# Mutational analysis of a minibinder against a Streptomyces LuxR-type HTH protein

The surface covered by the binder spanned helices and loops of the target, an HTH luxR-type domain-containing protein from Streptomyces, and combined nonpolar side chains with numerous lysines and arginines. The binder was a 66-residue minibinder with three helices. All structures and binding outcomes were predictions, unsupported by experimental measurement.

Target sequence: MTTTTAPTTPLTPGEKRIAEHLIRGLAPAEIAARAHLAPSTVKAYLRSLRTKLHCPRAALHILVHAILSSGQVTLQAIHPAPAFSVDEIRLLRALAEHQHWIDVAKAARIAPRDVKTHIEALVARAGANDILRLVVLGHAWQLLGPAQAQADTSGAGR

Starting binder sequence: SPPEDLERQYDLARRFYRLYRRLFRAAARAANGGSPDGDDDDEEAFYQLMMSDAGFNFYFALVAAA

Structure prediction before any mutation:
Amino acid sequence: MTTTTAPTTPLTPGEKRIAEHLIRGLAPAEIAARAHLAPSTVKAYLRSLRTKLHCPRAALHILVHAILSSGQVTLQAIHPAPAFSVDEIRLLRALAEHQHWIDVAKAARIAPRDVKTHIEALVARAGANDILRLVVLGHAWQLLGPAQAQADTSGAGR
Amino acid sequence: SPPEDLERQYDLARRFYRLYRRLFRAAARAANGGSPDGDDDDEEAFYQLMMSDAGFNFYFALVAAA
Repeated sequence: MTTTTAPTTPLTPGEKRIAEHLIRGLAPAEIAARAHLAPSTVKAYLRSLRTKLHCPRAALHILVHAILSSGQVTLQAIHPAPAFSVDEIRLLRALAEHQHWIDVAKAARIAPRDVKTHIEALVARAGANDILRLVVLGHAWQLLGPAQAQADTSGAGR
Repeated sequence: SPPEDLERQYDLARRFYRLYRRLFRAAARAANGGSPDGDDDDEEAFYQLMMSDAGFNFYFALVAAA
């Protein structure tokens, strides 16, 4: 869900299938092969997803974050989450919110020349093989998702 | 390092990031015959390049040369 008051644009079944493949880690060419679609058709689905989720030209990991935040594709929670530090959670959230590594570095409070090393360490700590998988795991661990984190801080904790 | 140094580093890095992205897009268009239809693919490819060892090291070589 991208807002608390505005309705989200519903994804079509075809768009949901493409989104599910992305979440499983398939590259667009692999999606085309698996779904028996022309590559241009997969590109059109990805463009439609970016448009509906208000993230034009987004890198795939940013698009996956928007898809999962919208709540329109189900992802099973995984427990327990690794014991990430405050700095690691800040970097995880920066990666989900910023496409360009400079903006990631600034949001995570990491010097530009160090950010790649910190990203690689976080990816390895998560047991992921890339940033897109890390973002998926972050959602599954409920460490990403503004609505869940905001509910926790607003006194939902008992 | 002090916050002013980090802000200057972010600003410098952002300026060279824009230059590098422009060079990448120009090279990609030359290889692809100038088609604009691949803009989303170009953005993903540039992102992957920037996160690779080669792209990151080349970027900081550019920054160091300035």

In the starting model, binder helix 1 lay along the target segment from H100 to P112. Helix 2 presented acidic residues to target K43, R47 and R50 and continued toward Q99 and W101, while helix 3 covered target W101, P112, R113, V115 and K116. Each mutant was made from, and compared with, the current lead, initially the starting design.

## L6R

The predicted effect of L6R on binding was neutral, and the mutation was not kept. Leucine and arginine at this helix 1 position both rested against target A111, suggesting that the aliphatic stem of arginine could stand in for leucine.

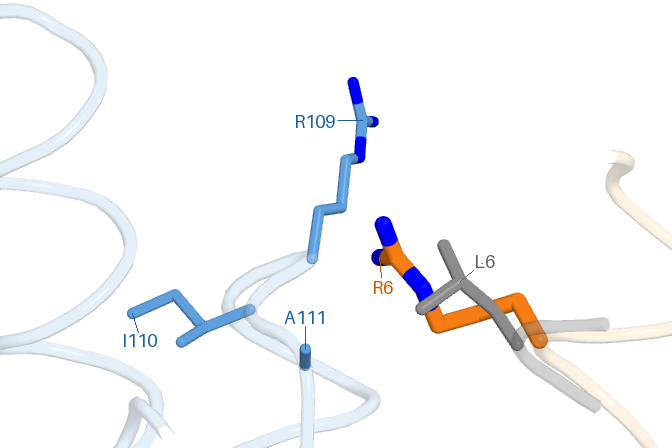
L6R beside target R109, I110 and A111, with the old side chain in gray, the new one in orange and target residues in blue. Dashes in these pictures mark polar contacts in a single prediction; the description keeps to bonds found in a majority of the models.

## Y10I+E44W

Set against the current lead, Y10I+E44W was far inferior in predicted binding. Binder Y10 in helix 1 had contacted target A105, K106 and P112 and hydrogen-bonded to the I110 backbone; binder E44 in helix 2 had bonded to the backbone of target L60. The mutant could not be placed reliably. Both hydrogen bonds were probably forfeited, but the two effects could not be separated.

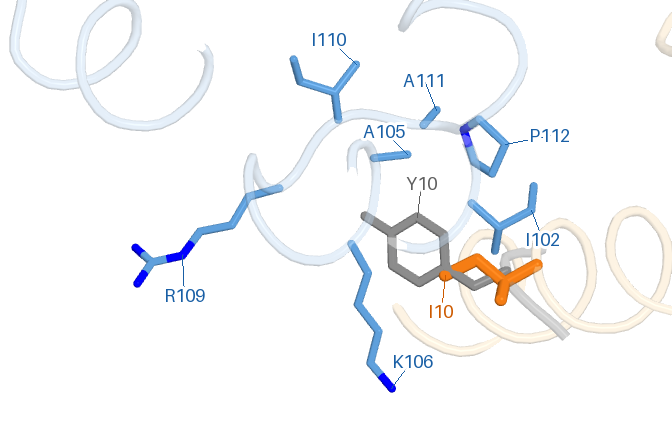
Y10I with target A105, K106, I110 and P112.

## R14V+F56K

R14V+F56K was predicted to lose much of its affinity. Binder R14 in helix 1 had formed a salt bridge with target D103, and binder F56 in helix 3 had lain against target W101, V115 and K116. No dependable pose emerged. Removing the ion pair or bringing lysine into basic surroundings could each have contributed.

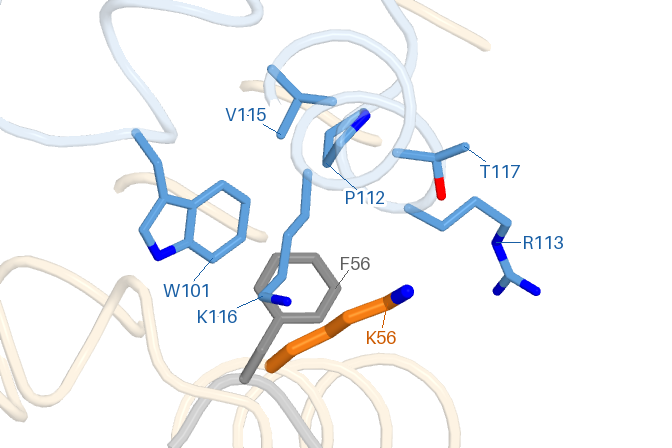
F56K with target W101, R113, V115 and K116.

## M50F+F60L

Variant M50F+F60L behaved in the model as a compromised binder. Binder M50 in helix 2 and F60 in helix 3 had both touched target W101, with the phenylalanine also reaching target P112 and R113. The mutant's placement was uncertain, and neither mutation could be singled out.

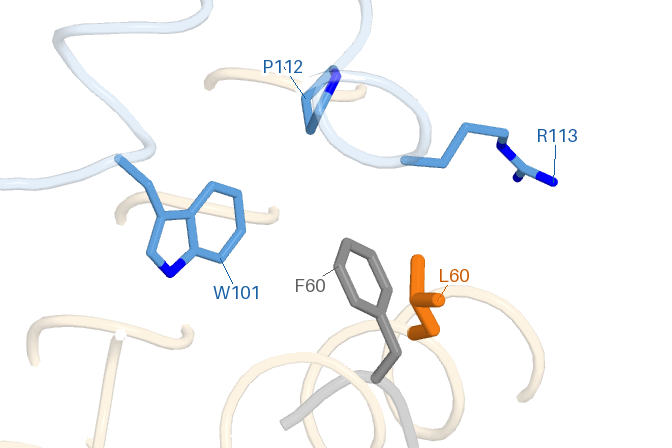
F60L with target W101, P112 and R113.

## Y47N

The computed effect of Y47N on binding was detrimental. The helix 2 tyrosine had contacted target A59, H61 and Q99. Asparagine retained only A59 among these and added a hydrogen bond to the target R57 backbone, while binder D40 lost its salt bridge to target R50. The new polar bond apparently did not repay these losses.

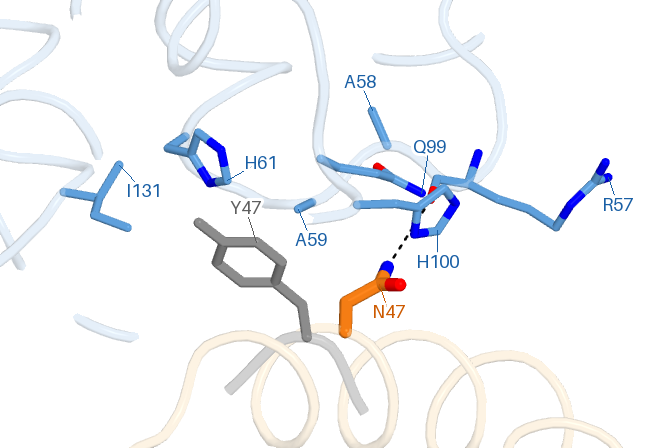
Y47N with target R57, A59, H61 and Q99.

## L23E+Y47V

Compared with the current lead, L23E+Y47V showed markedly inferior predicted binding. Binder L23 in helix 1 had made no persistent target contact, whereas binder Y47 had met target A59, H61 and Q99. No reliable complex was obtained. Glutamate may have disturbed the binder's own helical packing, although this pair alone could not establish that.

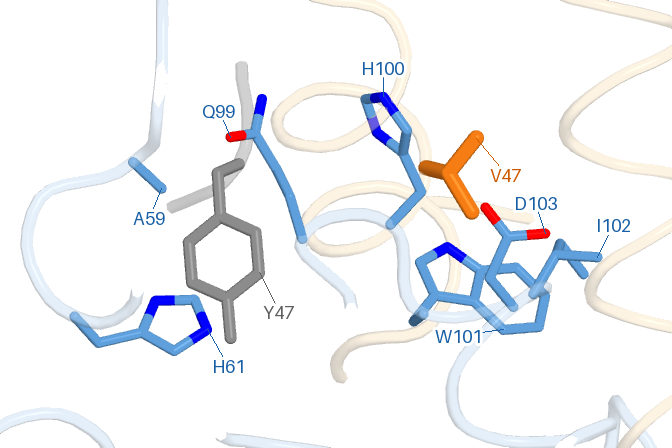
Y47V, laid onto the earlier design's pose, with target A59, H61 and Q99.

## D40K

The D40K mutant was expected to lose affinity. The helix 2 aspartate had formed salt bridges with target R47 and R50; lysine made neither and sat close to target R57. Reversing the charge thus appeared to exchange attraction for repulsion on this basic patch.

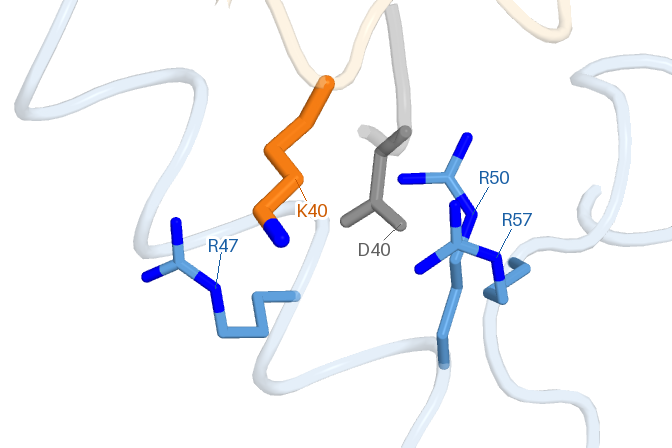
D40K with target R47, R50 and R57.

## Y17I

Variant Y17I was modelled as a greatly improved binder and became the current lead. The helix 1 tyrosine had contacted target H100, W101 and I102 and hydrogen-bonded to H100. Isoleucine kept only W101 and I102, but binder A13 now reached target W101 and binder F46 met target H100. The smaller side chain may have let its neighbors settle more closely, outweighing the lost hydrogen bond.

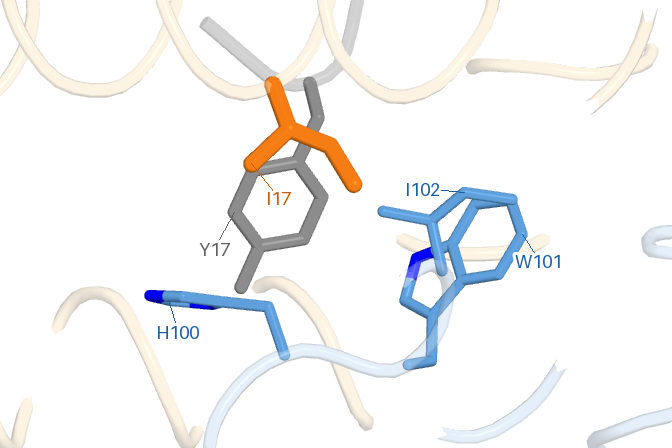
Y17I with target H100, W101 and I102.

## F46T

The predicted effect of F46T on binding was strongly detrimental. The helix 2 phenylalanine had rested on target H100, whereas threonine made no lasting contact, and binder A13 and M50 both disengaged from target W101. The ring therefore seemed to support packing beyond its immediate partner.

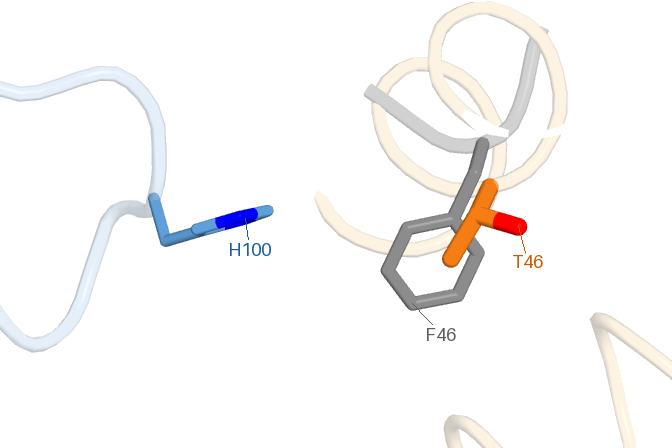
F46T with target H100.

## F56Y

When F56Y was set against the current lead, its computed binding was essentially indistinguishable, and it was not retained. Tyrosine preserved the helix 3 packing against target W101, V115 and K116 and added hydrogen bonds to the P112 and R113 backbone. These may merely have offset the cost of removing water from the hydroxyl.

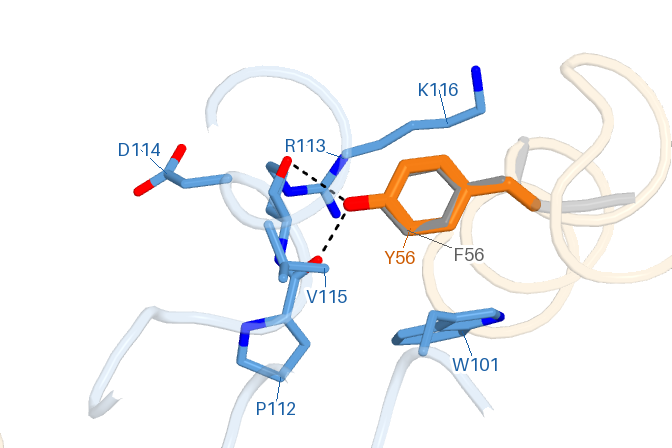
F56Y with target W101, P112, R113, V115 and K116.

## L6V

L6V was predicted to suffer a large loss of affinity. Leucine had sat against target A111, but valine only grazed A111 and P112. Since arginine had been tolerated, the position appeared to require reach. The lower helix propensity of valine may also have mattered.

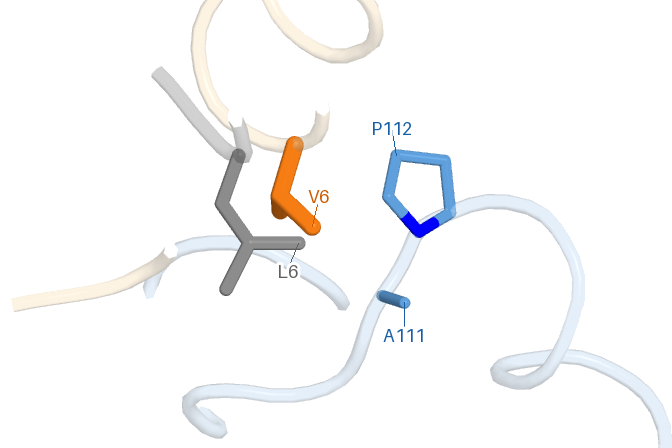
L6V with target A111 and P112.

## R18M

Variant R18M behaved computationally as an improved binder and joined Y17I in the current lead. The helix 1 arginine had no stable target partner, whereas methionine lay against target H100, which binder I17 now also touched. A flexible, uncharged side chain plausibly suited the histidine ring, and shedding a positive charge may have helped near this basic surface.

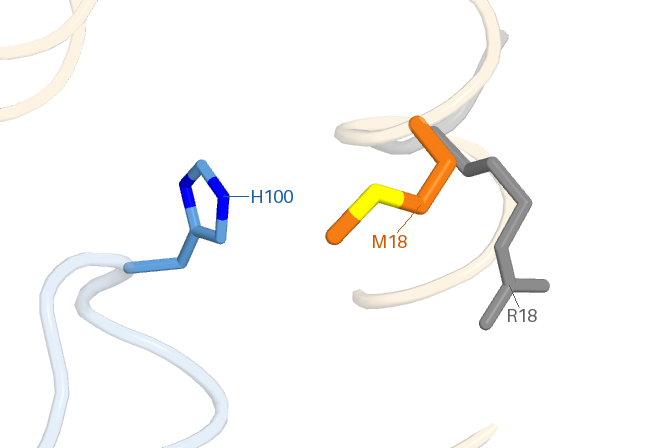
R18M with target H100.

## Y47V+M50P

The modelled effect of Y47V+M50P on binding was severely detrimental. Binder Y47 had contacted target A59, H61 and Q99, and binder M50 had touched target W101; the mutant yielded no trustworthy pose. Proline lacks a backbone amide hydrogen and could have disrupted helix 2, though its effect was not isolated here.

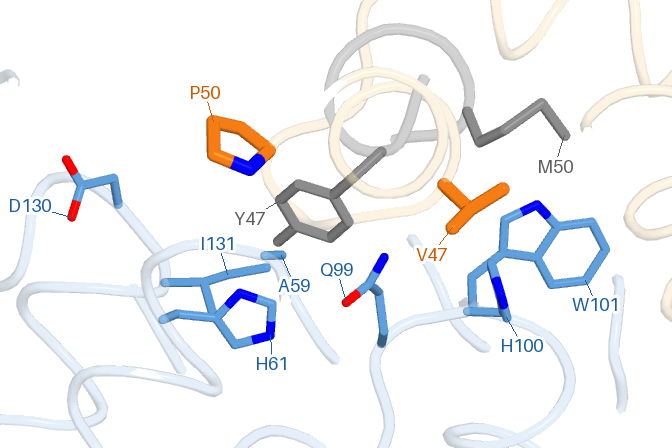
Y47V+M50P, laid onto the earlier design's pose, with target A59, H61, Q99 and W101.

## Y47V

Against the current lead, Y47V alone was about equal in predicted binding and was not adopted. Valine gave up target H61 but kept A59 and Q99, while binder E43 gained a hydrogen bond to target Q99 and binder M51 reached target I131. A small nonpolar residue apparently sufficed where asparagine had not. This implicated M50P in the preceding loss and, less directly, L23E in the earlier one.

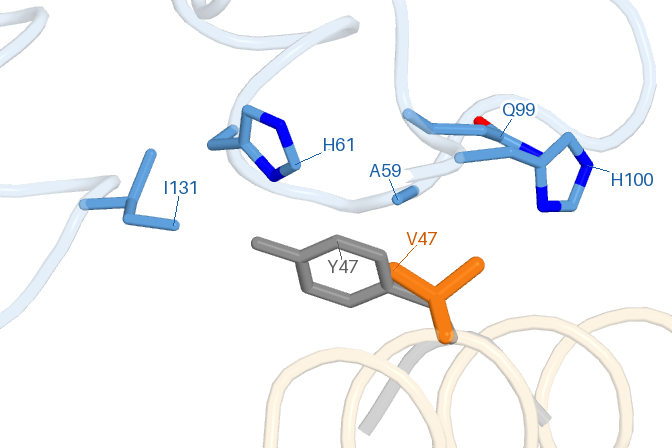
Y47V with target A59, H61, Q99 and I131.

## F60L

F60L was computed to lose affinity sharply. Phenylalanine had spanned target W101, P112 and R113, of which leucine retained only R113. The broad aromatic face was probably needed to reach the tryptophan and proline together.

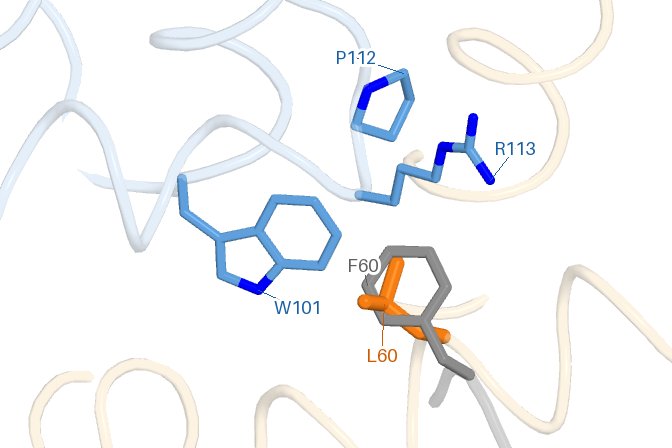
F60L beside target W101, P112 and R113.

## F56V

Variant F56V was predicted to be a compromised binder. Valine still touched target W101 and K116 but lost V115, and a backbone hydrogen bond gained between binder M51 and target K116 did not compensate. Together with the tolerance of tyrosine, this suggested a preference for a large ring.

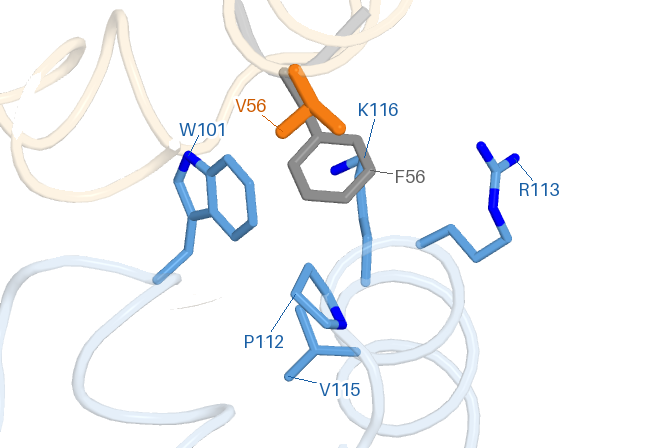
F56V with target W101, V115 and K116.

## R25L+Y47V

The predicted effect of R25L+Y47V on binding was favorable, and both mutations entered the current lead. Binder R25 in helix 1 had stood near the like-charged target R57. Leucine only brushed that arginine, which now formed salt bridges with binder D39 and E43; valine again contacted target A59 and Q99. Because Y47V alone had been neutral in the same background, the gain likely came from R25L, through relief of charge repulsion.

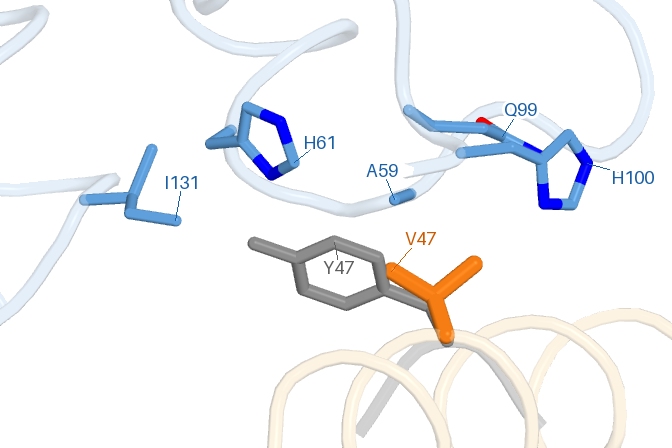
Y47V with target A59, H61, Q99 and H100.

## F46T in the Y17I+R18M+R25L+Y47V background

Set against this lead, F46T was again far inferior in computed binding. Threonine failed to maintain the ring's contact with target H100, and binder M18 lost hold of that histidine too. Similar losses in two backgrounds supported an anchoring role for binder F46.

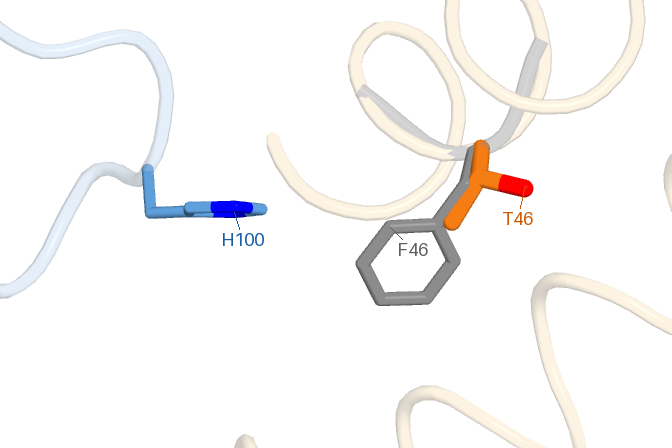
F46T beside target H100.

## Y59V

Y59V was expected to keep roughly the affinity of the current lead and was not carried forward. Both side chains at this helix 3 position touched target W101. Binder M50 gained a backbone hydrogen bond to that tryptophan, while binder F60 lost contact with it and binder M51 left target I131. These changes may have balanced out.

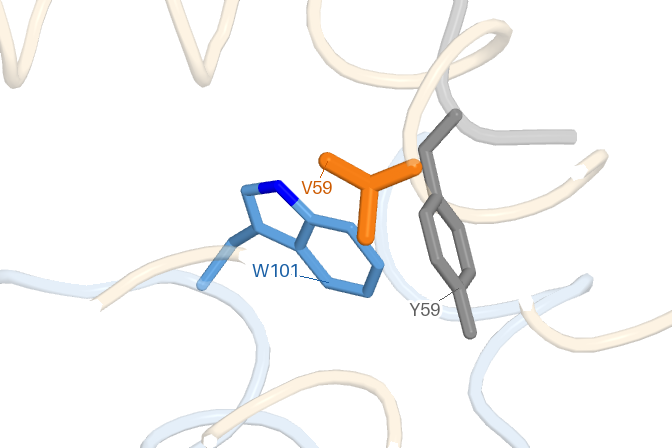
Y59V with target W101.

## Y17I+R18M+R25L+Y47V and the preferences of the target

The best design overall carried Y17I+R18M+R25L+Y47V. Its predicted binding was far better than that of the starting design, and its interface was modelled with confidence.

Final binder sequence: SPPEDLERQYDLARRFIMLYRRLFLAAARAANGGSPDGDDDDEEAFVQLMMSDAGFNFYFALVAAA

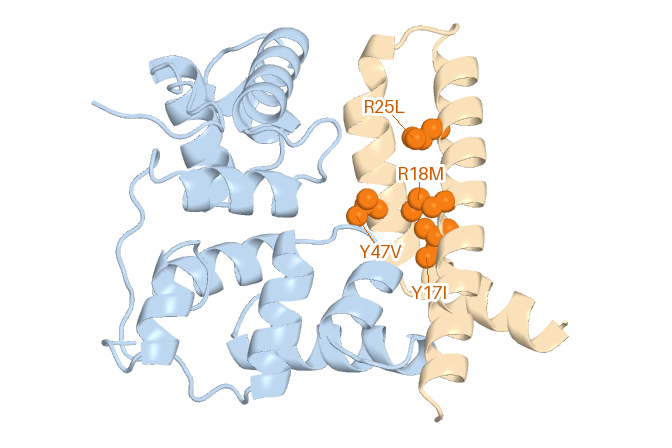
The whole final complex, with the target in pale blue, the binder in pale orange and side chains that differ from the start as orange spheres.

The predictions favored close nonpolar coverage of target H100, W101 and I102. On the binder, this meant a compact hydrophobic residue at position 17, methionine rather than arginine at 18, and aromatic rings at 46, 56 and 60. Binder position 6 needed enough length to reach target A111, whereas valine sufficed at binder positions 47 and 59. Binder Y10, R14 and E44 kept their polar contacts in the best design, but none was tested alone.

Around the basic patch of target K43, R47, R50 and R57, the predictions favored an acidic helix 2, notably binder D40, and an uncharged residue at binder position 25. They disfavored positive charge near target R57, small replacements at binder positions 6, 46, 56 and 60, asparagine at 47, and probably proline at 50 or glutamate at 23. Added hydrogen bonds were no sure route to better predicted binding, which more often followed side-chain fit and complementary charge.